Student: What surface does this minibinder cover on the Xenorhabdus antirestriction protein?

The target sequence is MPNNEHIMLDSLALSAVFPDKTPLERLFLGFLLANTASTLCGDYQPEQWVSRQISESLTYLVPTRAETYSVYLPDTQLTVTLSADAFGLAVT

The starting binder is SIFKFRKKRKRKRVDIYIKQFGKAMGMSPEETKKVEKQLKKALFEHLDYLDELYEAAFKENII

This is the structural model for those sequences.
Amino acid sequence: MPNNEHIMLDSLALSAVFPDKTPLERLFLGFLLANTASTLCGDYQPEQWVSRQISESLTYLVPTRAETYSVYLPDTQLTVTLSADAFGLAVT
Amino acid sequence: SIFKFRKKRKRKRVDIYIKQFGKAMGMSPEETKKVEKQLKKALFEHLDYLDELYEAAFKENII
């Protein structure tokens, strides 16, 4: 029941960012990424994420619903606007 | 920066995250304990990878 509500990252995206991890490890890390997205973006709804490469060995995830996201920074208690790429990097 | 802070926070809270994950997966505390070391290692390896990732992202003006 809870695993479908918090894991919208598909297996292809998780495989791309965690190529050296077992399926269980990918599920765990994907769970953390989804929770992080929810924590940083109060209006966050599950959505499709895609992988994006900076280099052959450096990959991160980018959400696809919007070009920018309103992100709450709990350490400073400020809300900032981040690009989808910057938000994806913060989540990853 | 927020990226370094997010990494540090995840490291400090790993035990909480594993417990939450085990519960979300319908695992008993005993089953969760069996994979705890494996999951901690996976997270810490990922956090170490983030140092290189964030440096590259900064150089490419993504952040």

Tutor: Its two helices cover a largely hydrophobic surface, including the target's Leu24 to Leu32 stretch, strand residues Ile54 and Leu58, and the region around Leu89. All structures and outcomes here are computed predictions, untested by experiment.

Student: Is changing binder leucine 43 and isoleucine 62 to glutamine worth pursuing?

Tutor: No, predicted binding is worse. Gln43 keeps target Leu32 but loses Leu29, while Gln62 gives up target Ile54, Tyr60, Asp85 and Leu89. Polar amides probably suit these greasy patches poorly, though either substitution could be responsible.

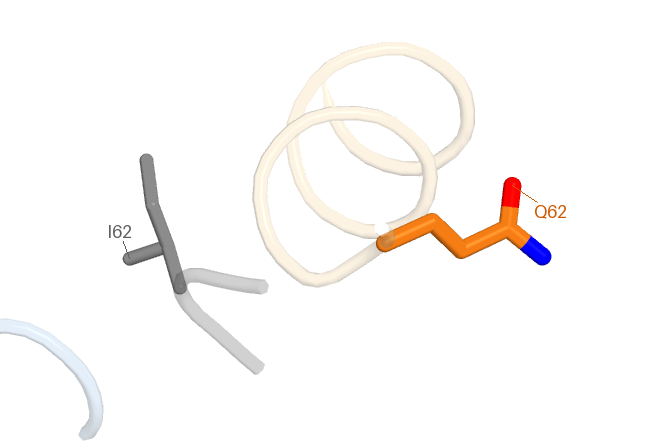
Isoleucine 62 to glutamine, with the old binder overlaid on the new pose: old side chain gray, new orange, and no target residues (otherwise blue) near enough to draw. The close-ups each come from a single predicted structure, whose polar contacts are dashed; only those that persist from model to model count as bonds in the text.

Student: How would glutamine 38 to arginine with glutamate 45 to arginine fare?

Tutor: Likely on par with the parent sequence, our best so far. Hydrogen bonds to target Thr22 and Glu25 disappear, as does the salt bridge to Lys21, suggesting these polar contacts contribute little.

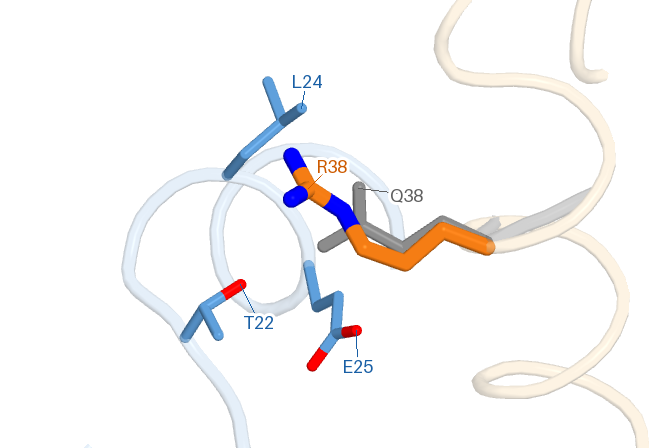
Glutamine 38 to arginine, beside target Thr22, Leu24 and Glu25.

Student: How do you rate glutamine 38 to glutamate with glutamate 60 to asparagine?

Tutor: Neutral, most likely. Glu38 still hydrogen-bonds to target Thr22 but sits near the like-charged Glu25. Binder position 60 only grazes target Ile54 either way.

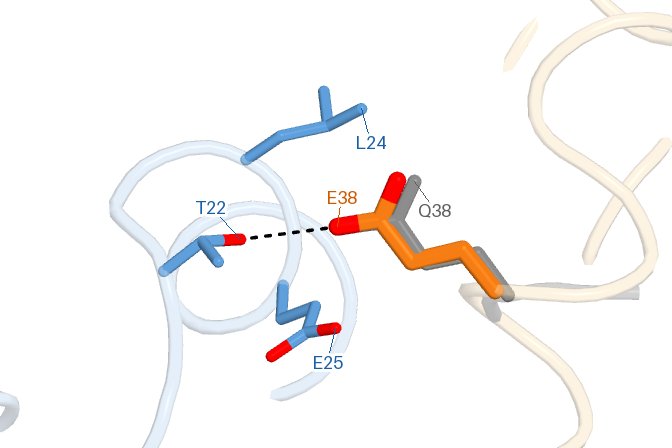
Glutamine 38 to glutamate, beside target Thr22, Leu24 and Glu25.

Student: Does phenylalanine 3 to tyrosine with alanine 57 to proline reduce affinity?

Tutor: Yes, predicted affinity drops sharply. Both positions lose target Leu89, and binder Lys10 loses its hydrogen bond to target Val91. Proline may distort the second helix, but this round cannot separate the substitutions.

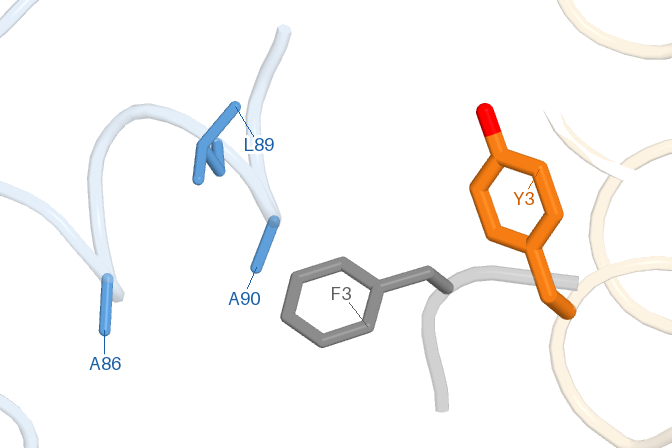
Phenylalanine 3 to tyrosine, beside target Ala86, Leu89 and Ala90.

Student: I'm curious whether phenylalanine 21 to valine with isoleucine 62 to arginine holds the target more firmly.

Tutor: No, far less firmly in the prediction, which cannot place the binder reliably. Phe21 normally nestles among target Leu24, Leu27, Phe28 and Phe31. Shrinking it, or putting a charge at hydrophobic position 62, could remove an anchor.

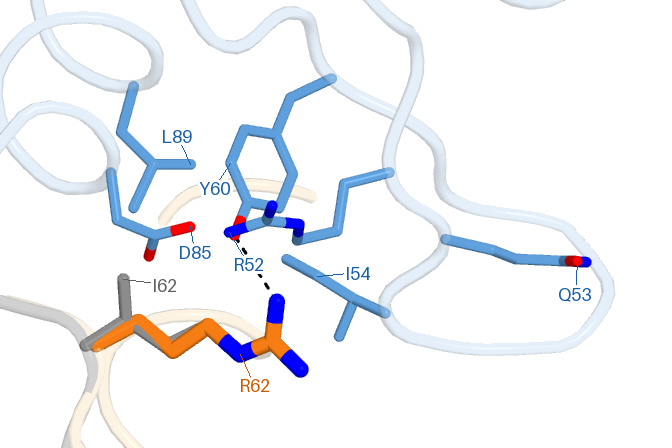
Isoleucine 62 to arginine, with target residues including Ile54, Tyr60, Asp85 and Leu89.

Student: Does binding rise after phenylalanine 3 to tyrosine alone?

Tutor: Yes, predicted binding rises, and this becomes the parent sequence. The ring stays against target Leu89 and Ala90 and gains a hydrogen bond to the Ala86 backbone, plausibly the source of the benefit. That points to proline as the problem in the earlier pairing.

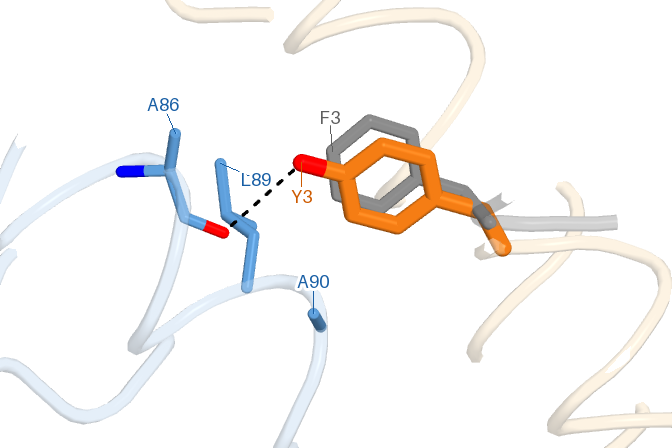
Phenylalanine 3 to tyrosine, beside target Ala86, Leu89 and Ala90.

Student: Is glutamate 55 to alanine with alanine 56 to leucine worth pursuing?

Tutor: Not for binding, which is predicted to stay about the same. Position 55 has no lasting target contact either way. Leu56 keeps target Ile54 and adds Leu58, without evident benefit.

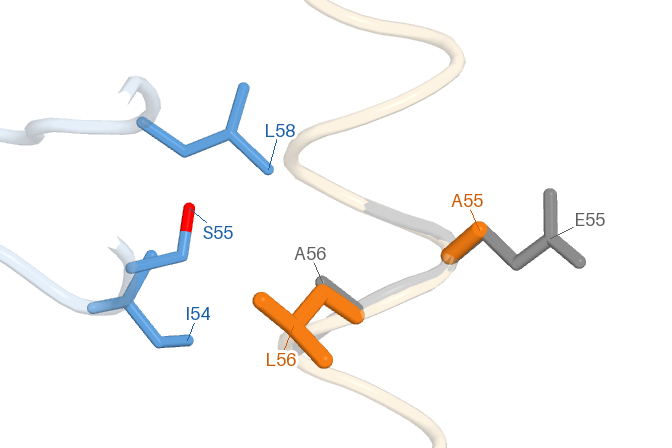
Alanine 56 to leucine and glutamate 55 to alanine, with target Ile54, Ser55 and Leu58.

Student: Were the binder to carry phenylalanine 5 to arginine, how would it fare?

Tutor: Likely level with the parent sequence. Arg5 loses target Pro74 but keeps Asp75, which gains a salt bridge from binder Arg9. These changes may offset each other.

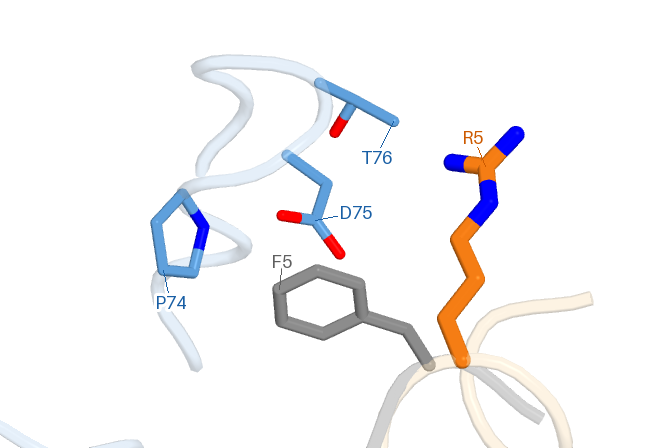
Phenylalanine 5 to arginine, beside target Pro74, Asp75 and Thr76.

Student: Rate glutamate 60 to arginine for me.

Tutor: Most likely neutral. Where glutamate only brushes target Ile54, arginine rests against it and hydrogen-bonds to its backbone. The contacts don't explain why no gain follows.

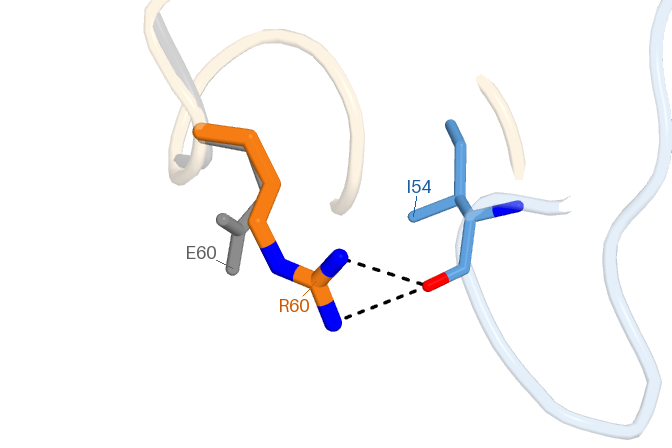
Glutamate 60 to arginine, beside target Ile54.

Student: Does tyrosine 54 to proline reduce affinity?

Tutor: Yes, a large drop is expected. The hydrogen bond to target Leu89's backbone disappears, along with binder Tyr3's bond to target Ala86. Proline lacks the amide hydrogen a helix needs, so distortion probably spreads through the interface.

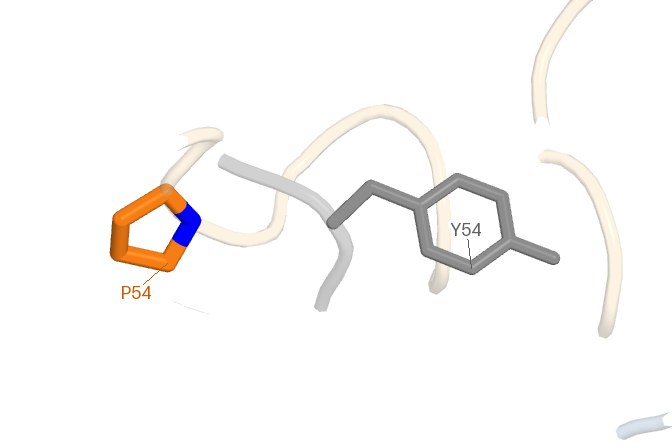
Tyrosine 54 to proline, with the old binder overlaid on the new pose and no target residue near enough to draw.

Student: Would leucine 50 to valine leave the target more firmly bound?

Tutor: No, about as firmly, as modelled. The shorter side chain scarcely reaches target Thr92, while binder Tyr54 settles against target Leu89, perhaps compensating.

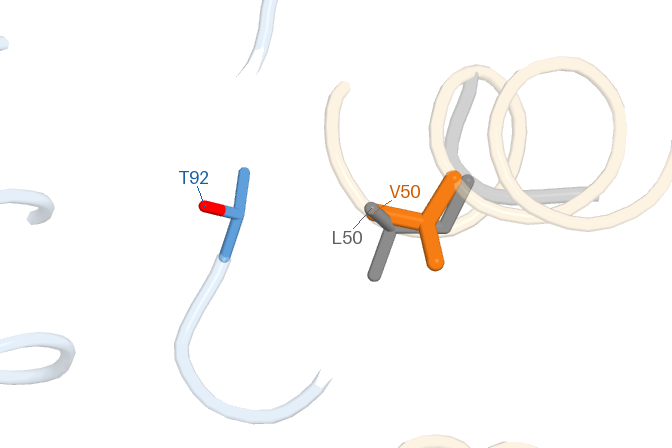
Leucine 50 to valine, beside target Thr92.

Student: Does binding rise after lysine 10 to arginine with tyrosine 17 to asparagine?

Tutor: Yes, computed binding rises, and both join the parent sequence. Arg10 keeps the hydrogen bond to target Val91's backbone and adds bonds to Thr36 and the Thr92 backbone. Binder Arg6 also engages target Thr36, while Asn17 keeps target Leu32 but loses Phe28. Arginine's branched tip may bridge these acceptors better than lysine can, but neither substitution appears alone.

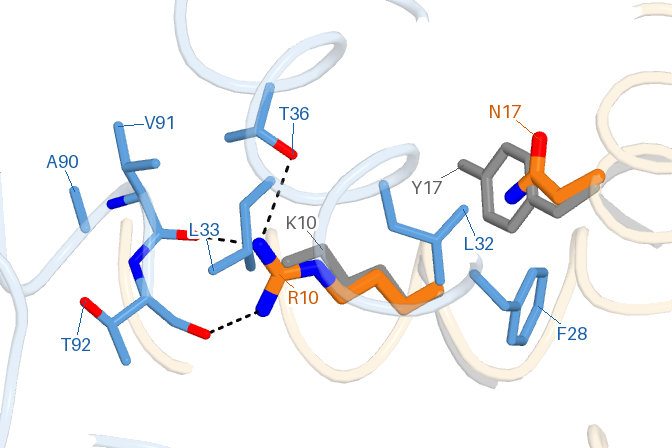
Lysine 10 to arginine and tyrosine 17 to asparagine, with target residues including Phe28, Leu32, Thr36, Val91 and Thr92.

Student: Is arginine 6 to glycine with leucine 50 to methionine worth pursuing?

Tutor: Not for binding; the prediction hardly moves. Gly6 loses target Thr36 and Leu40, while Met50 keeps target Thr92. Binder Phe5 now meets target Thr39 and Leu40, possibly covering the loss.

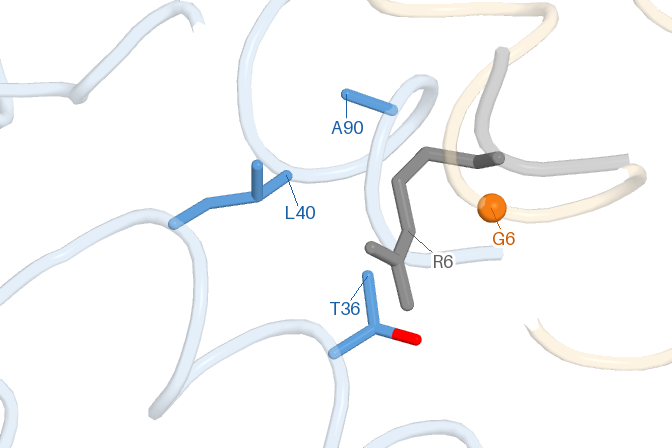
Arginine 6 to glycine, with target Thr36, Leu40 and Ala90.

Student: How would leucine 43 to tyrosine fare?

Tutor: Likely worse than the parent sequence. Tyr43 still touches target Leu29 and Leu32, and contacts elsewhere are both gained and lost, so the cause is unclear. Together with the glutamine round, this suggests the site prefers a compact, nonpolar side chain.

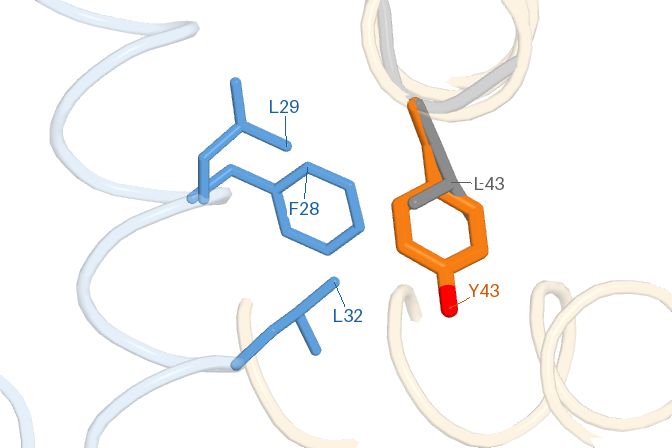
Leucine 43 to tyrosine, beside target Phe28, Leu29 and Leu32.

Student: How do you rate leucine 39 to methionine with alanine 56 to leucine?

Tutor: Probably neutral. Methionine, similarly hydrophobic, preserves the contacts with target Leu24, Glu25 and Phe28. Leu56 again adds target Leu58 without apparent reward.

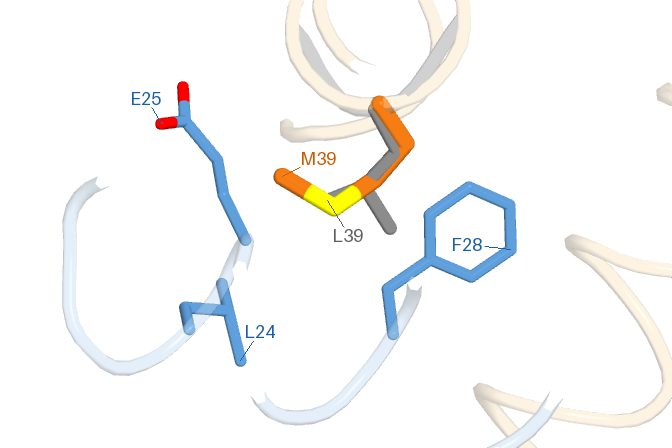
Leucine 39 to methionine, beside target Leu24, Glu25 and Phe28.

Student: Does phenylalanine 21 to aspartate with alanine 42 to isoleucine reduce affinity?

Tutor: Yes, predicted affinity falls steeply, and no dependable binding arrangement emerges. Aspartate would bring a charge into the target's hydrophobic patch around Phe28, while isoleucine might crowd target Lys21 and Glu25, where alanine fits. Both rounds replacing Phe21 fare badly, implicating it without isolating it.

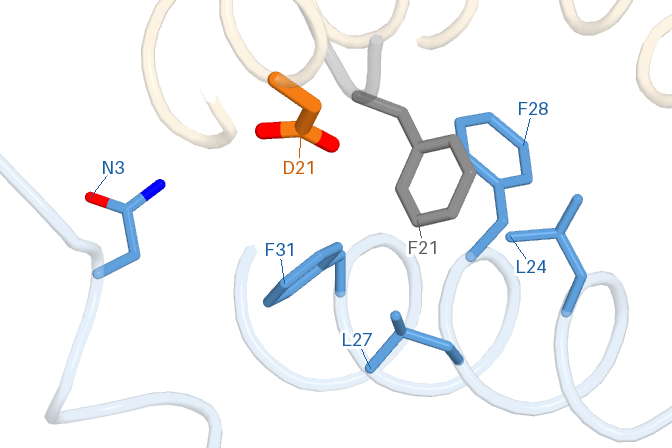
Phenylalanine 21 to aspartate, with target residues including Leu24, Leu27, Phe28 and Phe31.

Student: Which design comes out best overall?

Tutor: The one carrying phenylalanine 3 to tyrosine, lysine 10 to arginine and tyrosine 17 to asparagine. It is predicted to bind far better than the start, with a confidently modelled interface.

Its sequence is SIYKFRKKRRRKRVDINIKQFGKAMGMSPEETKKVEKQLKKALFEHLDYLDELYEAAFKENII

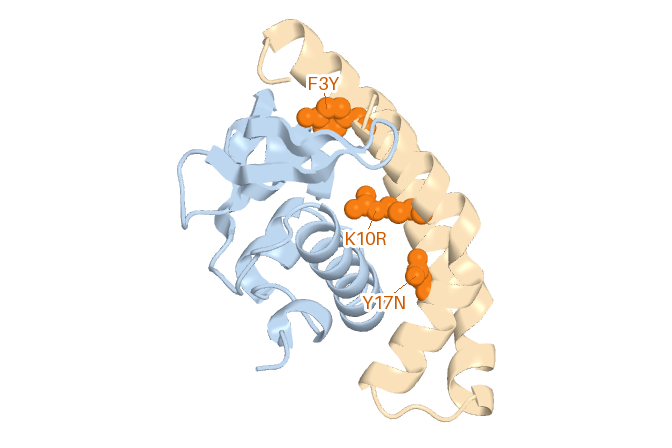
The final complex, target pale blue and binder pale orange, with side chains that differ from the start as orange spheres.

Student: So what does this target want from a binder?

Tutor: The predictions favor hydrophobic anchors: aromatic Phe21 against the target's Phe28 patch, Leu43 against target Leu29 and Leu32, leucine or methionine at 39, and Ile62 by target Ile54 and Leu89. The evidence for positions 21 and 62 comes only from paired substitutions.

They also favor hydrogen bonds to the target backbone from Ala86 to Thr92, supplied by binder Tyr3, Tyr54 and Arg10, the last introduced alongside Asn17. Binder positions 5, 6, 38, 45, 50, 55, 56 and 60 tolerate the substitutions tried, without gain. The predictions argue against proline in the second helix, small or charged residues at 21, polar or bulky ones at 43, and polar or charged ones at 62.